# Covering a helical face of Enamine/imine deaminase with a small sheet

Let's begin with the target's surface. The patch our binder covers is mostly helix, with loop residues at its edges. It is a mixed surface: small nonpolar residues, a few polar ones, and charges of both signs. The protein is Enamine/imine deaminase, from a family known for clearing reactive enamine and imine intermediates.

The target sequence: MPVSRIKPVHSDDAPKAIGPYSQAVSAGDFTFVSGQIGMDPRTGNIVEGGIREQTAQVLNNLRAILVTAGLSTKDVVKAEVYLSDMNDFAVMNEVYAASFSGDTKPARAAVQVARLPRDVLVEISCIAYRGK

The binder is a 93-residue miniprotein that lays strands of a sheet over that patch.

The starting binder sequence: DKNKAAHASKKKLKGIPLDKALDKVKDAIKEELKKRGVDVDDSDLSKLDKQDFGKTAFEVEIEIEDGDDTVTVFTFVYNIKGKANVTIFIRRN

On the target, keep an eye on R52, E53, A56, N60, R63 and V67, on the nearby stretch from G70 to K74, on E94, V95 and A98, and on D13. On the binder, F74, F76, Y78 and I80 of strand 3 supplied much of the nonpolar contact, with F89 on strand 4. E59 and E61 on strand 2, K10 on strand 1 and R91 on strand 4 brought charge.

Nothing here was measured at the bench: the structures are computed, and each effect was called from how favorably a prediction model rated the interface. Each candidate was compared with the working design, meaning the best binder up to that point.

## Strand 3 over N60 and R63

The first candidate carried one swap, F76K. In the starting binder, F76 laid its ring against the target's N60 and R63. Looking at predicted binding for the F76K variant, the result was a large loss relative to the working design, which stayed as it was. The model gave no trustworthy placement for K76, so there were no new contacts to read. A likely reason is charge: lysine puts a positive group where a nonpolar ring had faced the positive R63.

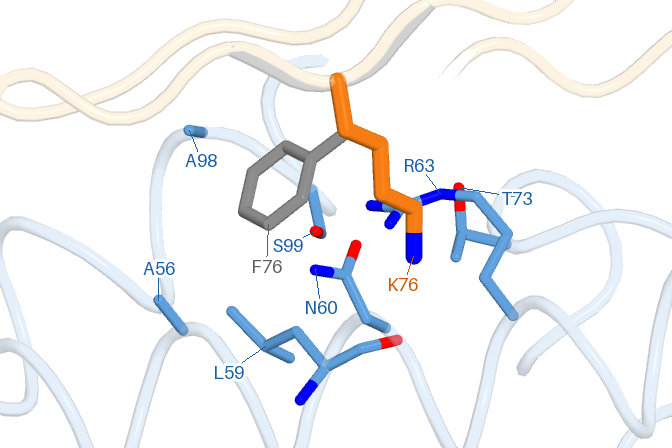
F76K laid onto the earlier design's pose, with the old side chain in gray, the new one in orange and target residues including N60 and R63 in blue. These views use one predicted model apiece and draw its polar contacts as dashes; the text follows the consensus of the predictions, so the two can differ.

The next candidate was F76Y, at the same position, with the same phenylalanine resting on N60 and R63. Under F76Y, the binder's predicted affinity moved downward, a plain drop, and F76 was kept. Y76 still lay against R63 but no longer against N60. Elsewhere, F89 picked up V67 and the R91 side chain reached the backbone of G70, while E61 lost its hydrogen bond to S72. Tyrosine keeps the ring and adds a polar hydroxyl, which this spot perhaps doesn't accommodate well.

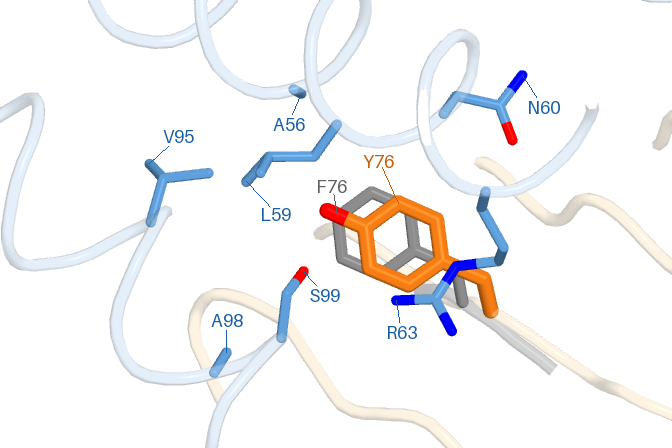
F76Y, shown with target residues including A56, N60 and R63.

## Strand 2 and its neighbors on strand 3

Now to strand 2, with F58I. F58 made only a marginal contact with the target's A98. Versus the working design, the F58I variant was probably the weaker binder, by a plain margin, and it was not carried forward. I58 had the same marginal contact with A98, so the difference showed up next door. E59 no longer lay against R63, and E61 lost both its hydrogen bond to S72 and its contact with K74, though K10 gained a hydrogen bond to the backbone of D13. Perhaps the change from a flat ring to a branched chain disturbed the neighboring glutamates.

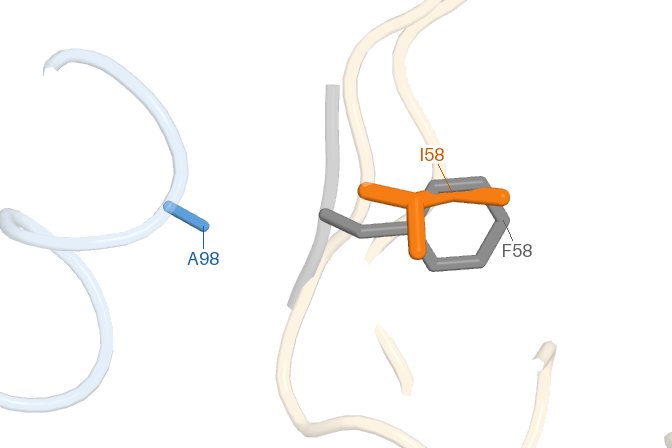
F58I, shown with the target's A98.

The following candidate joined two swaps, E59Q + Y78D. E59 made a salt bridge with R63 and a hydrogen bond to T73; Y78 sat against A56. The E59Q + Y78D form was predicted to grip the target far less tightly, and the working design stood. Neither new side chain had a reliable position in the model. Glutamine gives up the negative charge that faced R63, and that may be part of the story, but the pair can't be split into separate effects.

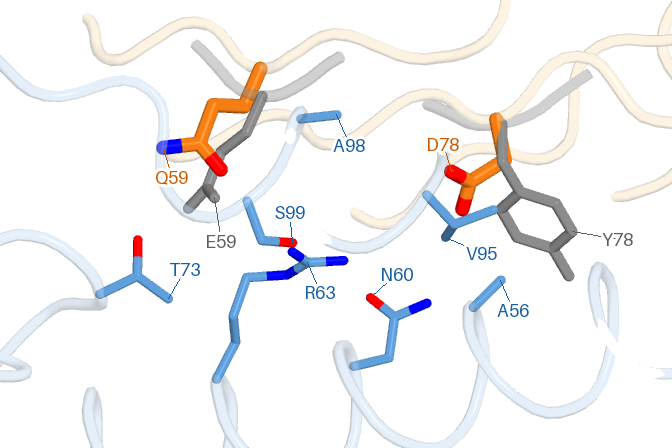
E59Q and Y78D, shown with target residues including A56, R63 and T73.

Then came A57I + F74L. A57 sat at the margin of V95 and A98, while F74 covered V67 and S72. The interaction made by this variant was predicted to lose a great deal of strength against the working design, so both original residues stayed. The binding arrangement was too uncertain to show what either new residue touched. Isoleucine is much bulkier than alanine, so crowding near V95 and A98 is one possibility. The leucine at 74 could equally be involved.

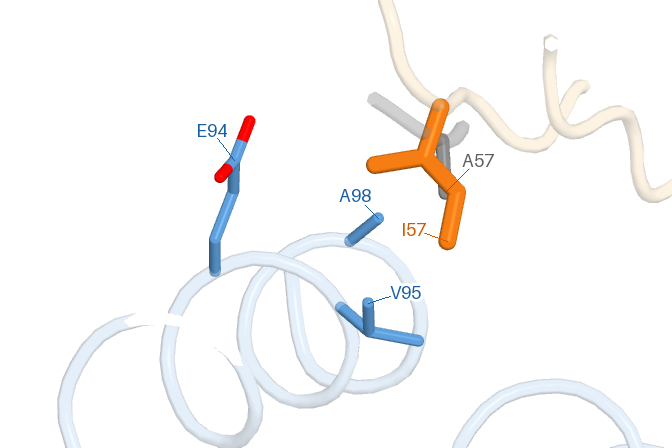
A57I, shown with the target's E94, V95 and A98.

The next pair was F74Y + Y78I. The starting contacts were the ones we've just met: F74 on V67 and S72, Y78 on A56. On predicted binding, F74Y + Y78I came out as a large loss relative to the working design, and neither swap was kept. Again there was no dependable pose to inspect. The hydroxyl added at 74 would bring polarity toward the nonpolar V67, which may have cost something, but the contacts can't say which swap mattered more.

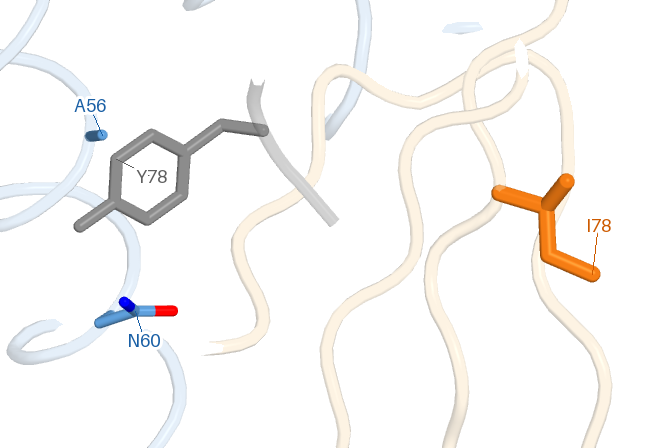
Y78I laid onto the earlier design's pose, with the target's A56 and N60.

## The loop at 56 and the far end of strand 3

Here the candidate was T56E + I80V. T56, in the loop leading into strand 2, touched E94 and V95; I80, on strand 3, rested on R52 and E53. Under T56E + I80V, the binder's predicted affinity moved upward, a plain gain, and both swaps went into the working design. E56 formed a salt bridge with R52 and still touched E94, though that put two negative charges near each other. V80 kept both of its contacts, and Y78 added one with E53. The new attraction to R52 is a plausible source of the gain, but the swaps arrived together and share the credit.

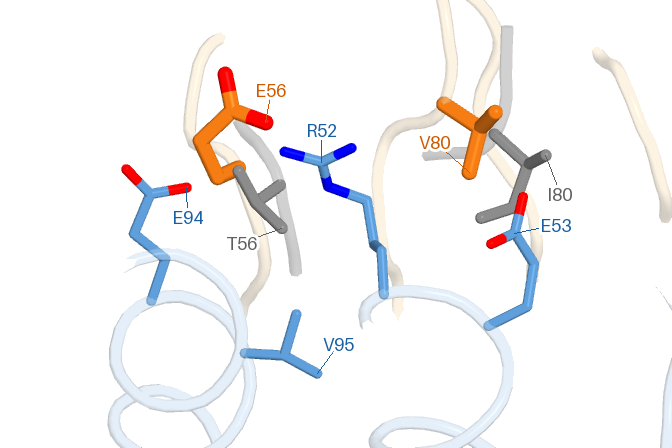
T56E and I80V, shown with the target's R52, E53, E94 and V95.

On that updated design, the next candidate was V71I + Y78V. V71 had no steady contact with the target, and Y78 now touched E53 and A56. Versus the working design, this variant was probably an equally good binder, and the working design was left unchanged. I71 still made no steady target contact. V78 met R52 and A56, giving up E53. Valine is smaller than tyrosine but still nonpolar, which may be enough beside A56.

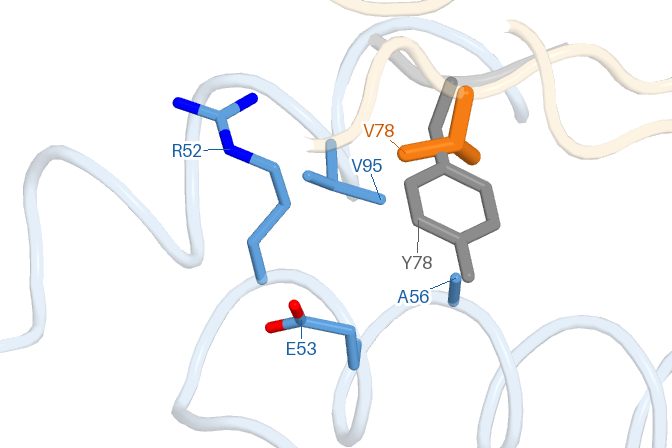
Y78V, shown with the target's R52, E53, A56 and V95.

## Between strands 3 and 4, from V67 to N60

Next, F74Y + T87S. F74 was still on V67 and S72, and T87, on strand 4, both hydrogen-bonded to N60 and rested against it. The F74Y + T87S form was predicted to grip the target less tightly, a plain loss, so F74 and T87 remained. Y74 held V67 but dropped S72. S87 kept the hydrogen bond to N60 without the rest of the contact, as might be expected once threonine's methyl group is gone. K12 gained a salt bridge with D40, while the R91 side chain lost its hydrogen bond to the backbone of L71.

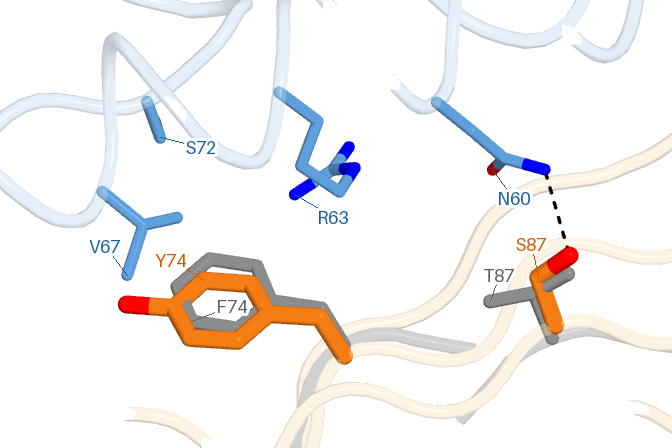
F74Y and T87S, shown with the target's N60, R63, V67 and S72.

The candidate after that was E56L + T87R. E56 had its salt bridge with R52 and its close approach to E94; T87 had its hydrogen bond and contact with N60. The interaction made by E56L + T87R was predicted to lose much of its strength against the working design, which again carried on unaltered. No confident contacts could be assigned to L56 or R87. Leucine can't replace the charge that faced R52, and arginine is far larger than threonine. Either could have contributed.

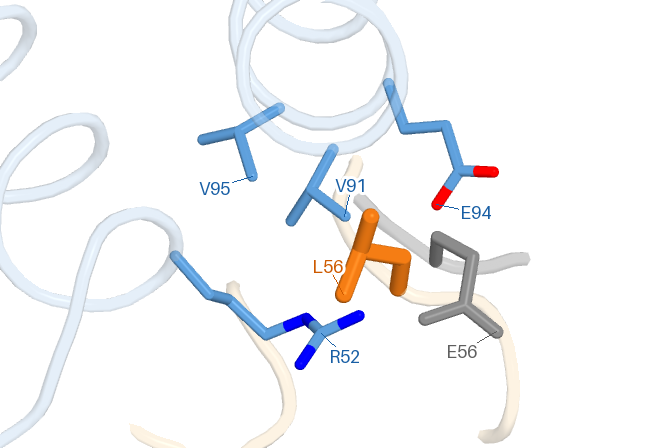
E56L, shown with the target's R52, V91, E94 and V95.

Then F74Y + T87G. This repeats the tyrosine at 74, but places glycine where T87 had bonded to N60. For predicted binding, the result was a large loss relative to the working design, and neither swap was adopted. The model didn't settle on a pose we could read. Still, there is a useful comparison. With the same F74Y and the same parent design, serine at 87 gave a smaller loss than glycine. Glycine has no side chain to offer N60, so the hydroxyl at 87 probably matters.

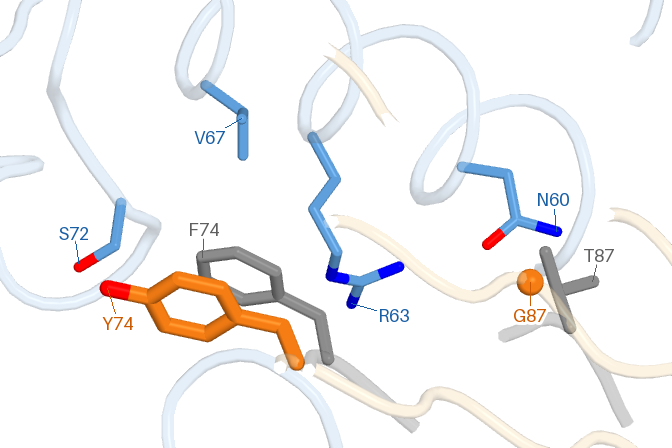
F74Y and T87G, shown with the target's N60, R63, V67 and S72.

## Charge on strand 2, the strand 1 edge and nearby loops

Back to strand 2 for a single swap, E59K. In the working design, E59 made a salt bridge with R63, hydrogen bonds to T73 and S99, and further contact with S99. Under E59K, the predicted affinity moved sharply downward, and E59 stayed. K59 had no well-defined position. With only one residue changed, the drop belongs to this swap, and charge is the likely reason: a lysine would set positive against the positive R63.

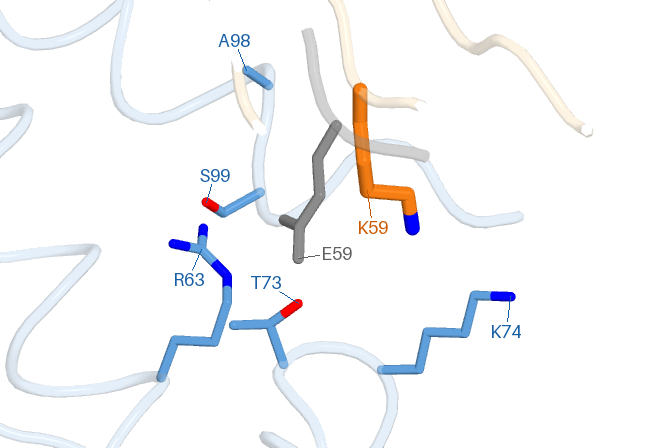
E59K laid onto the earlier design's pose, with target residues including R63, T73 and S99.

At the strand 1 edge, the candidate was A8V. A8 only just reached D13. Versus the working design, the A8V variant was probably the stronger binder, by a plain margin, and V8 was carried forward. The new side chain rested against V67. Valine offers more nonpolar surface than alanine, a sensible match for another valine.

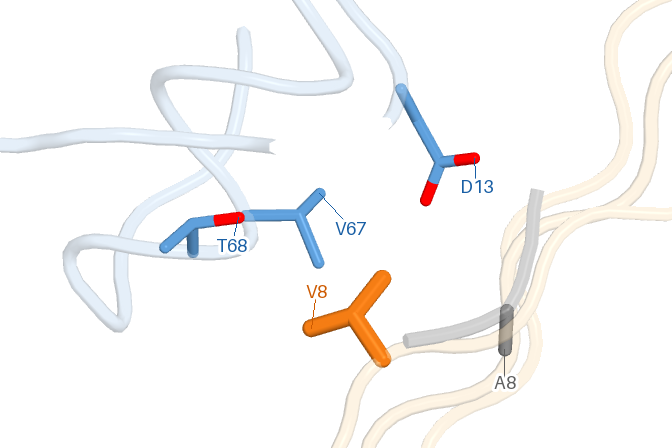
A8V, with the old binder laid onto the new pose and the target's D13, V67 and T68 drawn.

Next, a loop swap, G54S. G54 had no steady contact with the target. The G54S form was predicted to grip the target just as tightly, and G54 was retained. S54 made no steady contact either, which fits the lack of effect.

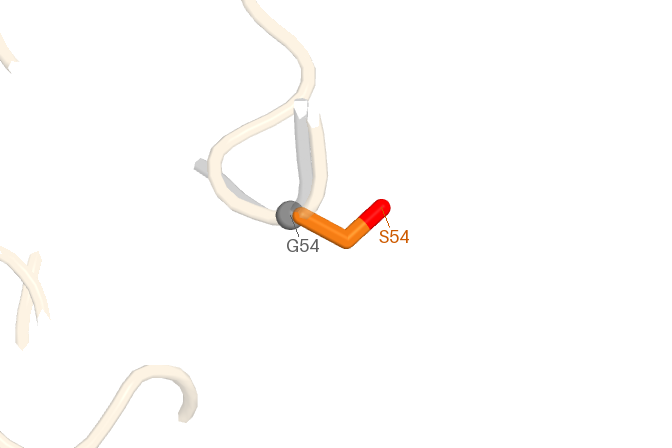
G54S, with no target residue close enough to be drawn.

Then A57L, alone this time. A57 was still only at the margin of V95 and A98. The interaction made by A57L was predicted to lose a great deal of strength against the working design, so the alanine stayed. L57 did gain fuller contact with V95 and A98. But E59 lost its hydrogen bond to S99, F76 lost A56, and Y78 lost E53. The likely reading is that leucine's bulk bought local contact at its neighbors' expense.

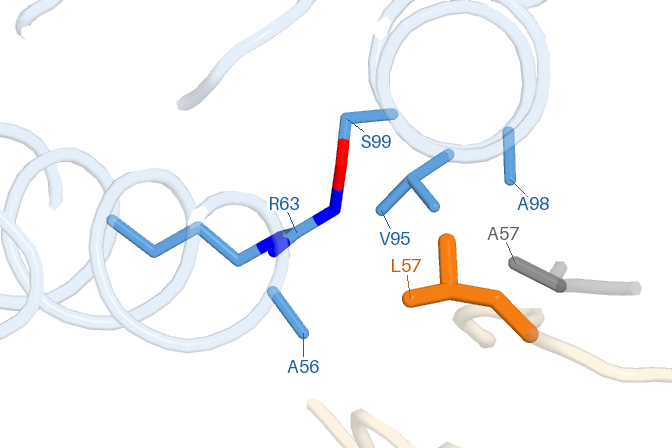
A57L, shown with target residues including V95, A98 and S99.

## Strand 4, and back across to strand 3

The next candidate was F74W + F89K. F74 covered V67 and S72; F89, on strand 4, lay against D13, R63 and A64. Predicted binding for F74W + F89K showed a large loss relative to the working design, and both phenylalanines were kept. The new side chains had no reliable placement. Lysine at 89 would trade a ring for a positive charge near R63, a probable handicap, while the tryptophan's share remains unknown.

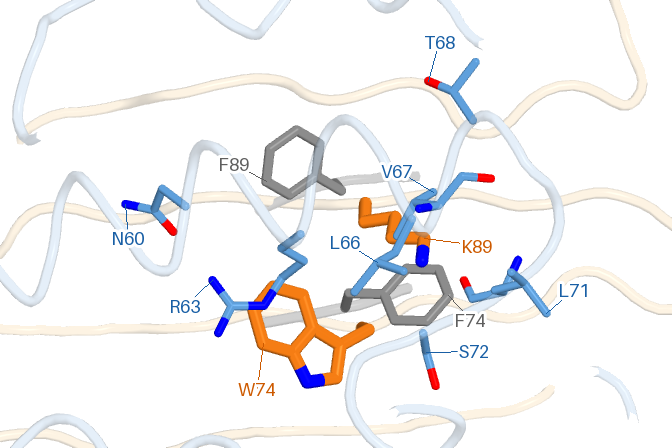
F89K and F74W laid onto the earlier design's pose, with target residues including R63, V67 and S72.

Then F89T + R91K. F89 had the contacts just described. The R91 side chain hydrogen-bonded to the backbone of V67 and L71, and also lay along V67 and G70. Under F89T + R91K, the predicted affinity moved far downward, leaving the working design in place. No clear pose emerged. Threonine is much smaller than phenylalanine, so lost nonpolar cover is one plausible cause, with R91K as another candidate for blame.

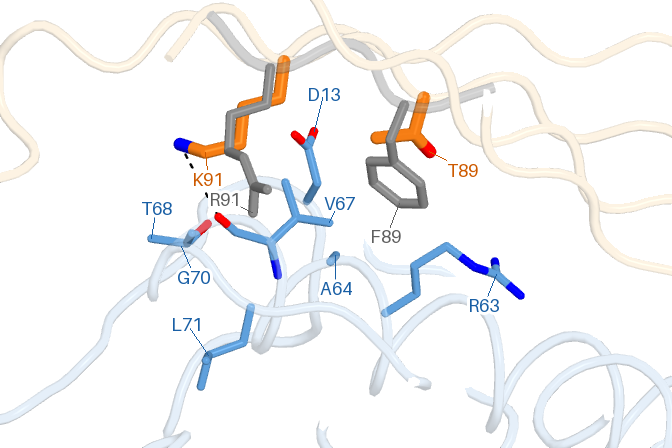
R91K and F89T, shown with target residues including D13, R63, V67 and L71.

R91K appeared again in E61T + R91K. E61 made a salt bridge with K74, and R91 held the same backbone sites as before. Versus the working design, this variant was probably a much weaker binder, and neither swap went forward. The model offered no firm contacts for T61 or K91. Threonine has no charge to pair with K74, which may have hurt. Since R91K has only appeared in company, its own effect stays open.

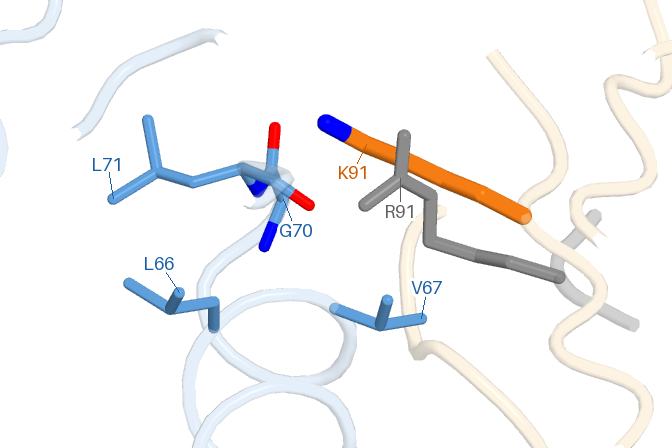
R91K laid onto the earlier design's pose, with the target's L66, V67, G70 and L71.

The next candidate was H7R + Y78V. H7, in the loop before strand 1, had no steady target contact, while Y78 rested on E53 and A56. The H7R + Y78V form was predicted to grip the target more tightly, a plain gain, and both swaps joined the working design. R7 still made no steady contact, and V78 touched R52 and A56, the same pair it met alongside V71I. These contacts don't explain the improvement, and the two swaps can't be credited separately.

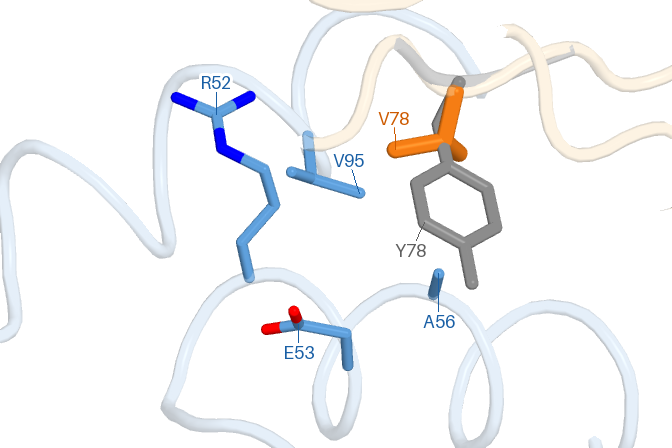
Y78V, shown with the target's R52, E53, A56 and V95.

That was the last candidate, so the overall best is the design carrying H7R, A8V, T56E, Y78V and I80V. It was predicted to bind far better than the starting binder.

The final binder sequence: DKNKAARVSKKKLKGIPLDKALDKVKDAIKEELKKRGVDVDDSDLSKLDKQDFGKEAFEVEIEIEDGDDTVTVFTFVVNVKGKANVTIFIRRN

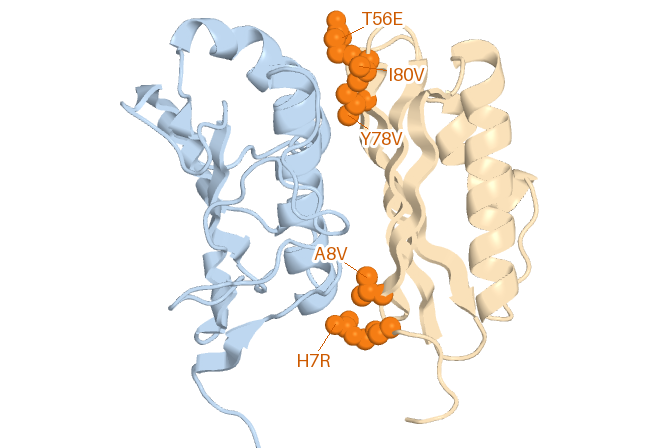
The whole final complex, with the target in pale blue, the binder in pale orange and the side chains that differ from the start as orange spheres.

## What this target wants from a binder

The predictions favor a nonpolar center with well-placed charge around it. Position 76 is the clearest case: phenylalanine did better than tyrosine or lysine over the target's N60 and R63. Phenylalanine also looks preferable at 74, by V67 and S72, and at 89, by D13, R63 and A64, though every replacement there came with a second swap. At 8, valine improved on alanine by covering V67.

Size has limits. Position 57 favors alanine near V95 and A98: leucine alone was costly, and isoleucine fared badly in a pair. Positions 78 and 80 accept valine along R52, E53 and A56, though neither was changed alone.

For charge, keep a glutamate at 59 facing R63; lysine there was a large setback. Glutamate at 61 suits K74, and arginine at 91 suits the backbone around V67 and L71, with less certainty because their replacements were always paired. At 87, threonine serves N60 well, and a hydroxyl seems better than nothing. Glutamate at 56 arrived with a gain, but its salt bridge to R52 is absent from the final model and E94 sits close by, so hold that lesson loosely.

What to avoid, then, is positive charge facing R63, extra bulk at 57, and the loss of strand 2's negative charges. Whether any of these designs truly binds is still unknown.